# Designing a nanobody against a Ruminococcus DUF1492 protein

This site poses a mixed chemical problem. A proline, an alanine and a leucine offer nonpolar surface, but charged side chains and exposed backbone lie close by. A binder has to cover the greasy parts without stranding polar groups away from water.

The target is a DUF1492 domain-containing protein from Ruminococcus: MQQNSQSGQYYADYLSCISDPHIYAVMKCIYVQKLTQEQTAEQLCISPSTVYRVHKVGCRTINEIIQGGVQNGK

The starting binder is a nanobody: QVQLVESGGGLVQAGGSLRLSCAASGSISSVSFMGWYRQAPGKQRDFLAVINSRGRTDYADSVKGRFTISRDNAKNTAYLQMNSLKVEDTAVYYCAASEKDTGEGTYWGQGTQVTVSS

This is the structural model for those sequences.
């Protein structure tokens, strides 16, 4: 599934939906701090391939939450 | 599997400080990131802070400057130092840990209650 039409602000806005600390850290670097994946790897002291995989999981997590919706009155 | 046990919660007056601990045991070589979250009654769970095994940290804006996350890798323990506590900091505080190479498999502690009284 191509995600090129979604803005980085979209993922930054939904970052609070991520409960895993590894995914949270990577996604915040990319979408809030606006770092490249290579810069994220350097800042977090993890491999670029780990950043790539974790970033994909983070995007999938947010997309699934949005598709599933949160029905808690807001 | 990794087990997390939080400690250090309790009752504290506003303006006070409290230090939470989260001890990890089990297959700890699989743990890369540890974090702290909290949930107040009727609210969504909030991210507070994260630290990895290399000591890199990040914080929610709401607690930056008041809370400090740290980690003692020899003890496999993460800490949350909470200063200048406010009544709004009252919540159950949860420790979390991530598996090393993926975002799959988040481990959670049982939570520790922090109550800040005026």
């Amino acid at each position: 599934m191509q995600q090129n039409s979604q803005s980085g602000q979209y993922y930054a806005d939904y970052l609070s939906c991520i409960s895993d600390p590894h995914i949270y850290a990577v996604m915040k670097c990319i979408y809030v701090q606006k770092l490249t994946q290579e810069q994220t790897a350097e800042q977090l002291c993890i491999s670029p391939s780990t950043v790539y995989r974790v970033h994909k999981v983070g995007c999938r997590t947010i997309n699934e939450i949005i598709q599933g919706g949160v029905q808690n009155g807001k | 599997q990794v087990q997390l046990v939080e400690s250090g919660g309790g009752l504290v007056q506003a303006g006070g400080s409290l230090r939470l601990s989260c001890a990890a045991s089990g297959s700890i070589s699989s743990v890369s990131f540890m974090g702290w979250y909290r949930q107040a009654p009727g609210k969504q769970r909030d991210f507070l802070a994260v630290i990895n095994s290399r000591g890199r940290t990040d914080y929610a804006d709401s607690v930056k400057g008041r809370f400090t996350i740290s980690r003692d890798n020899a003890k496999n323990t993460a800490y949350l130092q909470m200063n200048s506590l406010k009544v709004e900091d009252t919540a159950v505080y949860y420790c979390a840990a991530s598996e090393k190479d993926t975002g799959e498999g988040t481990y959670w502690g049982q939570g520790t209650q922090v109550t800040v009284s005026s």

All structures and binding outcomes here are computed, not measured. Numbering runs sequentially along each chain, without an antibody scheme. Each round makes substitutions in the binder and compares the result with the parent sequence, the best design so far.

1. We begin with M to F at position 34 in CDR1 and T to S at position 102 in CDR3, where the old residues only graze target P21 and V54, respectively. Would this variant lose its grip? Yes, its predicted grip loosens, and no reliable pose emerges. Such faint contacts do not explain the loss, and the starting design remains the parent.

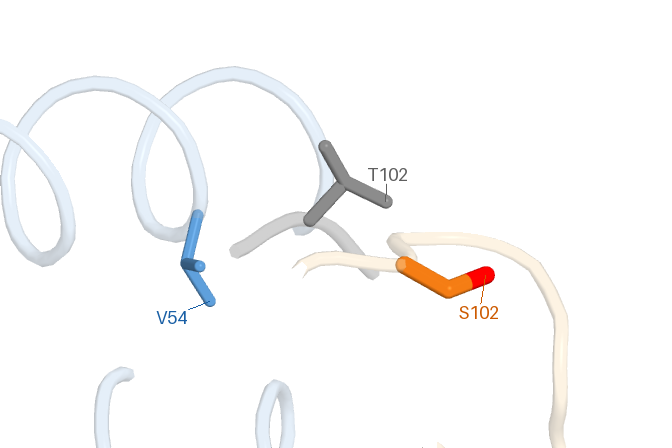
T to S at position 102 near target V54, with the old side chain gray, the new one orange and target residues blue. In every panel, a dashed line is a polar contact in that particular model; the text follows the consensus of the predictions, so the two can differ.

2. In CDR2, D58 rests against target K28 and forms a salt bridge with it. Does D to Y at position 58 hurt binding? Yes, predicted binding suffers badly, and the model cannot place the variant with confidence. The lost charge or the awkward bulk of a ring could be responsible, so D58 stays for now.

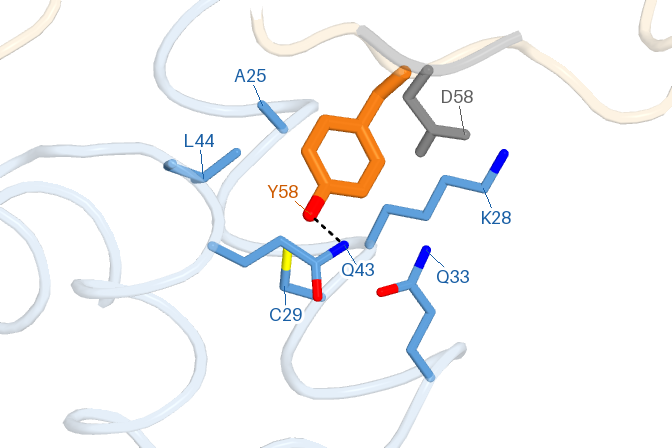
D to Y at position 58, with target A25, K28 and L44.

3. R54, also in CDR2, lies against target C45. With R to Q at position 54, is the binder tighter or looser? Neither: predicted affinity is about the same, and the parent is kept. Glutamine still touches C45, which suggests that this contact does not need a positive charge.

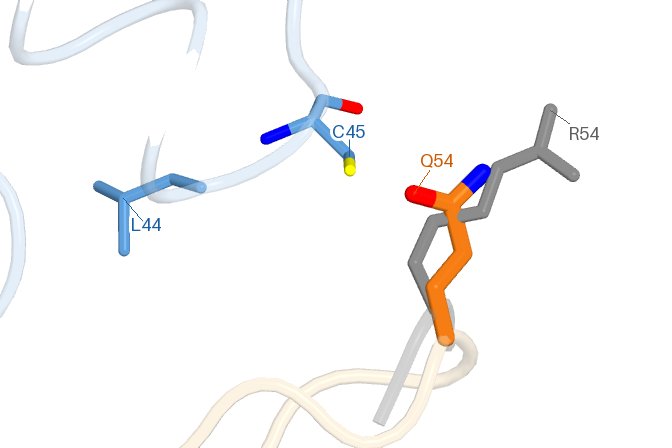
R to Q at position 54, beside target L44 and C45.

4. Next come F to L at position 33 and S to L at position 98. In CDR1, F33 covers target P21, H22, A25, L44 and I46. In CDR3, S98 touches target H22 and hydrogen bonds to its backbone and to D20. Which way does binding move? Downward in the prediction, with no dependable pose, so the pair is dropped. Leucine offers neither a broad ring nor a hydroxyl, and either loss could matter.

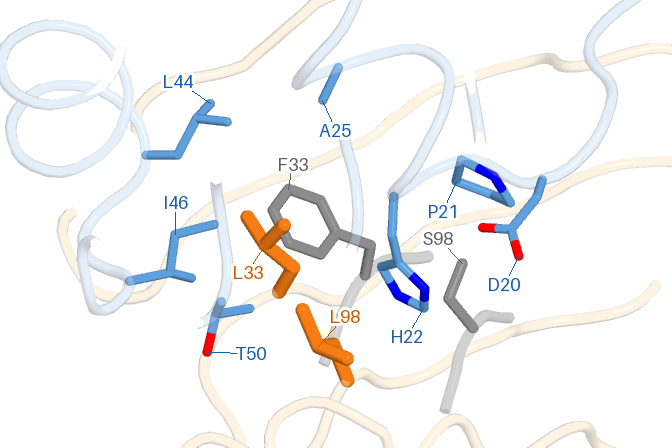
F to L at position 33 and S to L at position 98, around target D20, P21, H22 and L44.

5. How does binding shift, if at all, with S to T at position 98 alone, where serine hydrogen bonds to target D20 and H22? Predicted binding falls sharply, the pose is uncertain, and serine stays. Threonine keeps the hydroxyl, so its extra methyl group may crowd the site or turn that hydroxyl away from its partners.

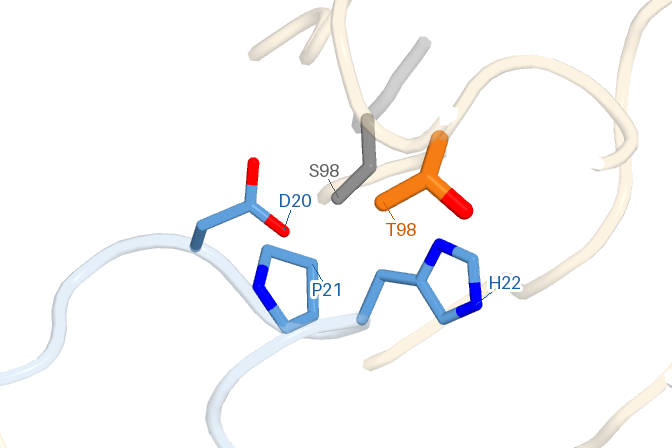
S to T at position 98, with target D20, P21 and H22.

6. This round combines F to Q at position 33, V to P at position 50 and T to R at position 102. F33 spans the target's nonpolar patch, V50 in CDR2 sits on target P21, and T102 brushes target V54. Does the grip weaken? Yes, the modelled grip is far looser, with no convincing pose, and the parent stands. Glutamine may suit the patch poorly and proline may distort the strand, but their effects cannot be separated from the arginine's.

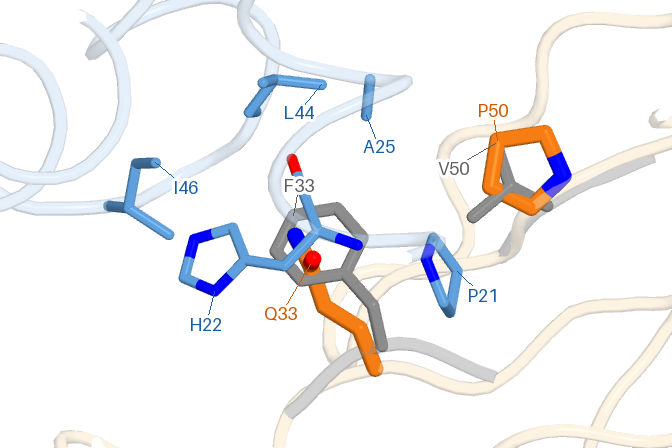
F to Q at position 33 and V to P at position 50, overlaid on the parent's pose near target P21, A25 and L44.

7. Now take F to D at position 33, G to A at position 35 and R to Q at position 56. F33 covers the nonpolar patch, G35 skims target P21, and R56 in CDR2 leans on target Q43 and L44 while hydrogen bonding to the backbone of E42 and Q43. Is there a cost to binding? Yes, a large predicted one, and the trio is discarded. No trustworthy pose shows why, though a charge on greasy surface and lost backbone bonds are both plausible causes.

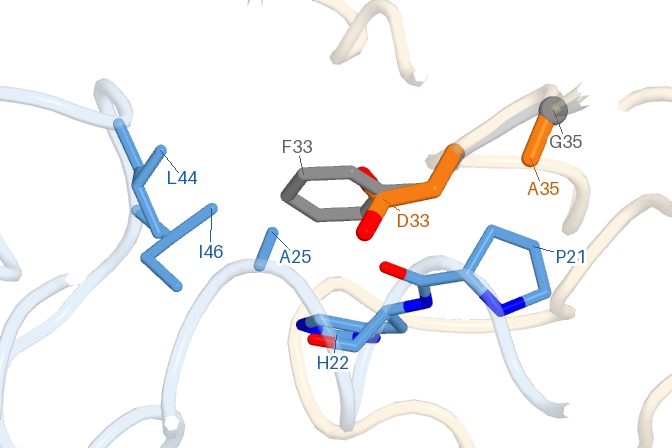
F to D at position 33 and G to A at position 35, overlaid on the parent's pose near target P21, H22 and L44.

8. S98 bonds to target D20 and H22, while T102 hardly reaches target V54. Do S to T at position 98 and T to V at position 102 make a tighter or a looser binder? Looser, by prediction, so the parent holds. The drop is milder than with T98 alone, hinting that valine compensates a little, but there is no firm pose to show how.

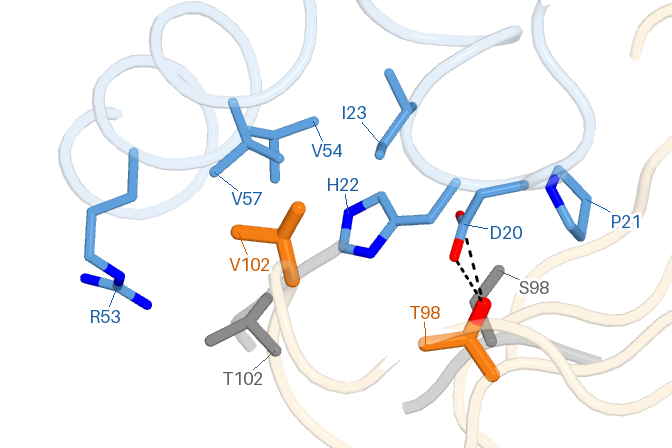
S to T at position 98 and T to V at position 102, with target D20, H22 and V54.

9. In CDR3, the backbone of D101 hydrogen bonds to target R53, and T106 both touches and hydrogen bonds to target D20. Where does binding go with D to Y at position 101 and T to V at position 106? Predicted binding goes down, the pose is unresolved, and neither change is kept. Valine has threonine's shape without its hydroxyl, so a lost bond to D20 is a reasonable suspect, although the tyrosine may contribute.

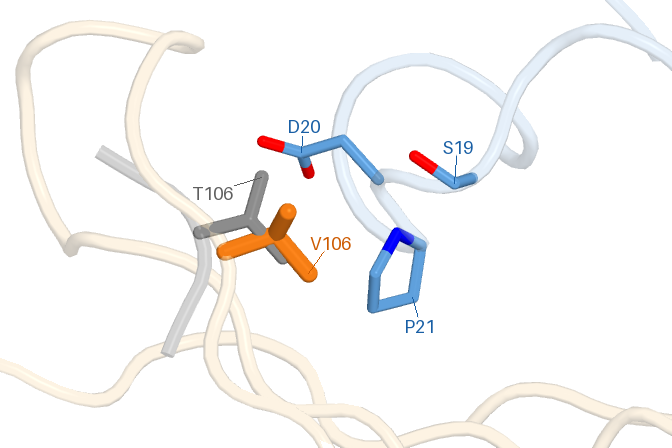
T to V at position 106, beside target S19, D20 and P21.

10. G103 in CDR3 makes only glancing contact with target D20 and I23. Does G to D at position 103 shift binding? It shifts downward in the model, which finds no secure pose, so glycine remains. The loop may need glycine's flexibility, and a carboxylate could also be repelled by D20.

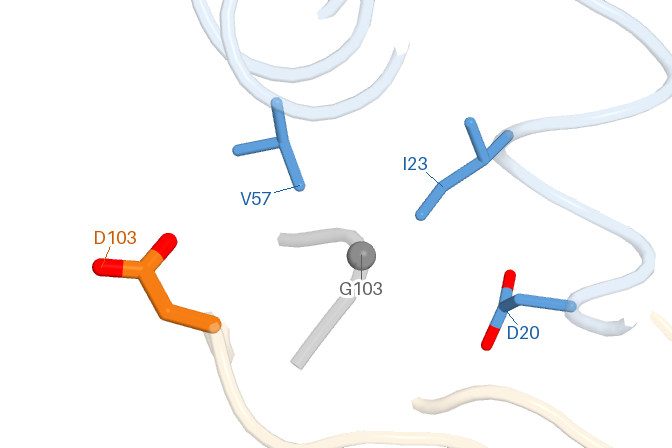
G to D at position 103, overlaid on the parent's pose with target D20, I23 and V57.

11. Would S to W at position 98, replacing the serine that bonds to target D20 and H22, loosen the grip? Yes, the predicted grip is much weaker and the pose unreliable, leaving the parent in place. Every replacement tried here is larger than serine, so the likeliest reading is a cramped polar site.

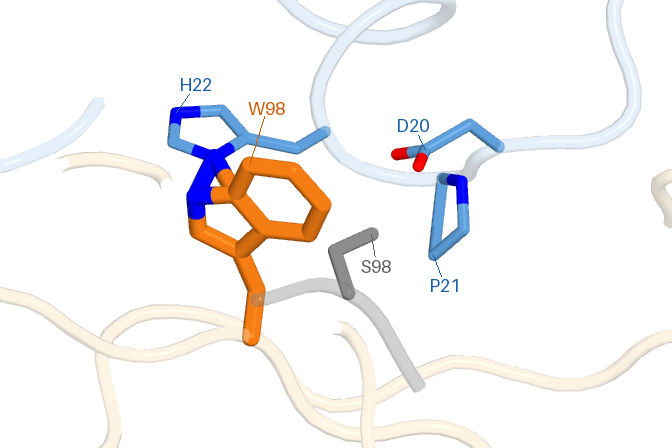
S to W at position 98, with target D20, P21 and H22.

12. F33 touches target P21, H22, A25, L44 and I46. Does F to E at position 33, on its own, harm binding? Yes, predicted binding suffers heavily, no credible pose appears, and phenylalanine stays. Burying a carboxylate against this largely nonpolar surface is probably costly, and the ring's packing is lost too.

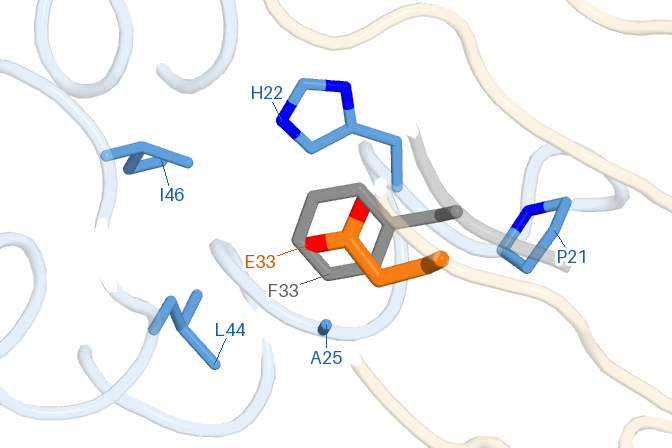
F to E at position 33, among target P21, H22, A25, L44 and I46.

13. V50 sits on target P21, and D58 pairs with target K28. Do V to Y at position 50 and D to I at position 58 give a tighter or a looser binder? Tighter, the model predicts, and this becomes the parent sequence. Y50 reaches target P21, H22 and A25, while I58 settles on A25 and L44, so better nonpolar coverage is a likely reason. Binder D61 takes over the salt bridge to K28, and the backbone of binder D101 switches from target R53 to H22. F33 loses touch with target A25, and S98 no longer rests against H22.

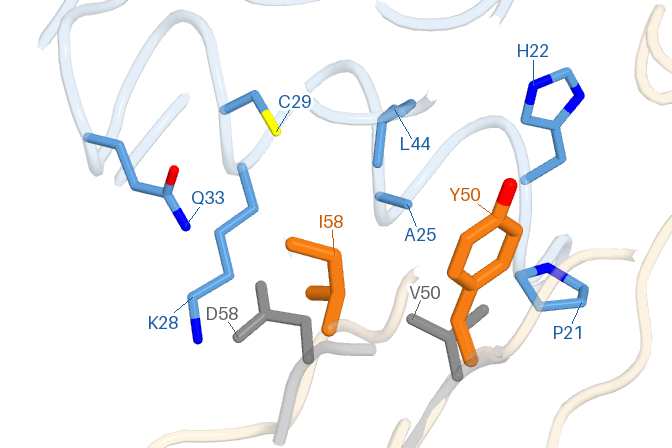
D to I at position 58 and V to Y at position 50, with target P21, A25, K28 and L44.

14. Y50 now lies across target P21, H22 and A25. Which way does Y to V at position 50 move binding? Upward in the prediction, giving a new parent. Valine touches only P21, but binder F33 regains target A25 and S98 again rests on H22, while D101 loses its bond to H22. Only I58 now differs from the start, so it is a predicted gain by itself. The original salt bridge is evidently dispensable, and isoleucine seems to fit where the tyrosine of round 2 does not.

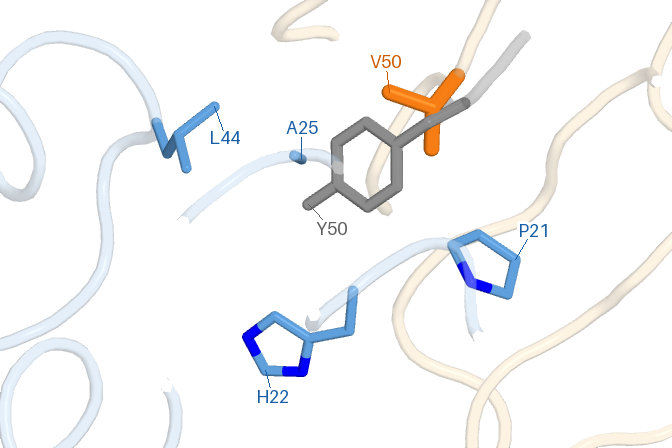
Y to V at position 50, with target P21, H22, A25 and L44.

15. Here the substitutions are V to Y at position 50, R to A at position 54 and A to V at position 97. V50 contacts target P21, R54 contacts target C45, and A97 in CDR3 just brushes P21. How does binding respond? Predicted binding rises, and all three pass into the parent sequence. Y50 again covers P21, H22 and A25, A54 keeps the C45 contact, and V97 remains peripheral. Binder D101 gains a backbone bond to target H22 and a salt bridge to R53, while F33 gives up P21 and A25 and S98 eases off H22. Since valine beats tyrosine in round 14, the ring's value may depend on its companions, and no single substitution earns the credit.

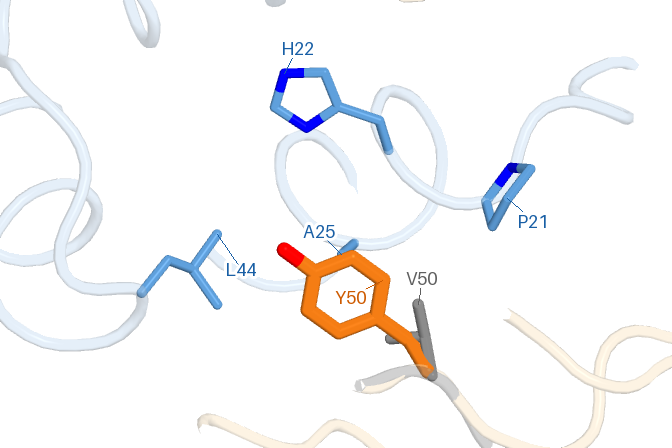
V to Y at position 50, with target P21, H22, A25 and L44.

16. In CDR3, K100 grazes target H22, and G103 lightly touches target D20, H22 and I23. Would K to R at position 100 and G to N at position 103 cost any grip? Yes, the predicted grip loosens, and the parent is retained. R100 remains marginal and N103 gains a firmer contact with I23, but binder S98 loses its bond to the H22 backbone. Replacing glycine may reshape the loop, which would fit round 10, though the arginine could share the blame.

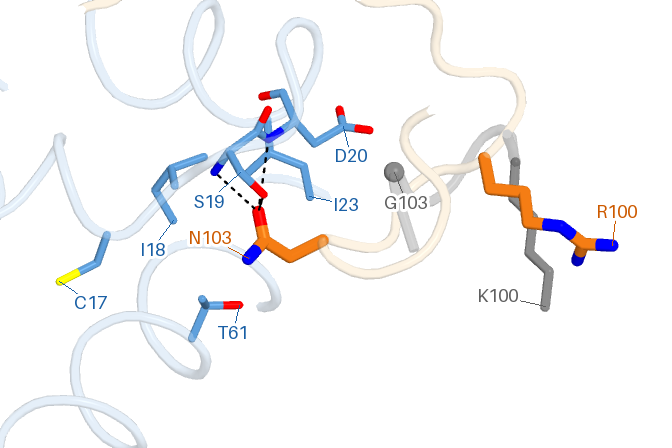
G to N at position 103 and K to R at position 100, with the parent overlaid on the new pose near target D20 and I23.

The best design comes from round 15 and carries Y50, A54, I58 and V97. Its interface is modelled with confidence, and its predicted binding is far better than that of the start.

Its sequence is: QVQLVESGGGLVQAGGSLRLSCAASGSISSVSFMGWYRQAPGKQRDFLAYINSAGRTIYADSVKGRFTISRDNAKNTAYLQMNSLKVEDTAVYYCAVSEKDTGEGTYWGQGTQVTVSS

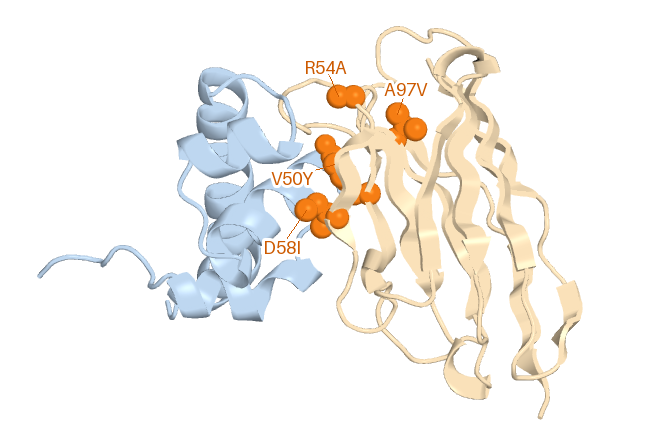
The final complex, with the target pale blue, the binder pale orange and side chains that differ from the start as orange spheres.

The predictions favor nonpolar cover over target P21, A25 and L44. Isoleucine at binder position 58 is the clearest gain, whereas tyrosine there fares badly. Position 50 takes valine or tyrosine, depending on context. Position 33 does best as phenylalanine, which ends up against target H22, and acidic residues there are best avoided. Position 54 appears tolerant, since arginine, glutamine and alanine all reach target C45.

Around that patch, the models favor precisely placed polar groups. Binder S98 and T106 hydrogen bond to target D20, S98 also holds the H22 backbone, and D101 pairs with target R53. Binder N52 and R56 bond to the backbone of target E42 to L44, while framework Y37, F47 and W108 meet target S19, P21 and Y24, though none of these is tested alone. In CDR3, the predictions argue against anything larger than serine at position 98 and for keeping glycine at position 103.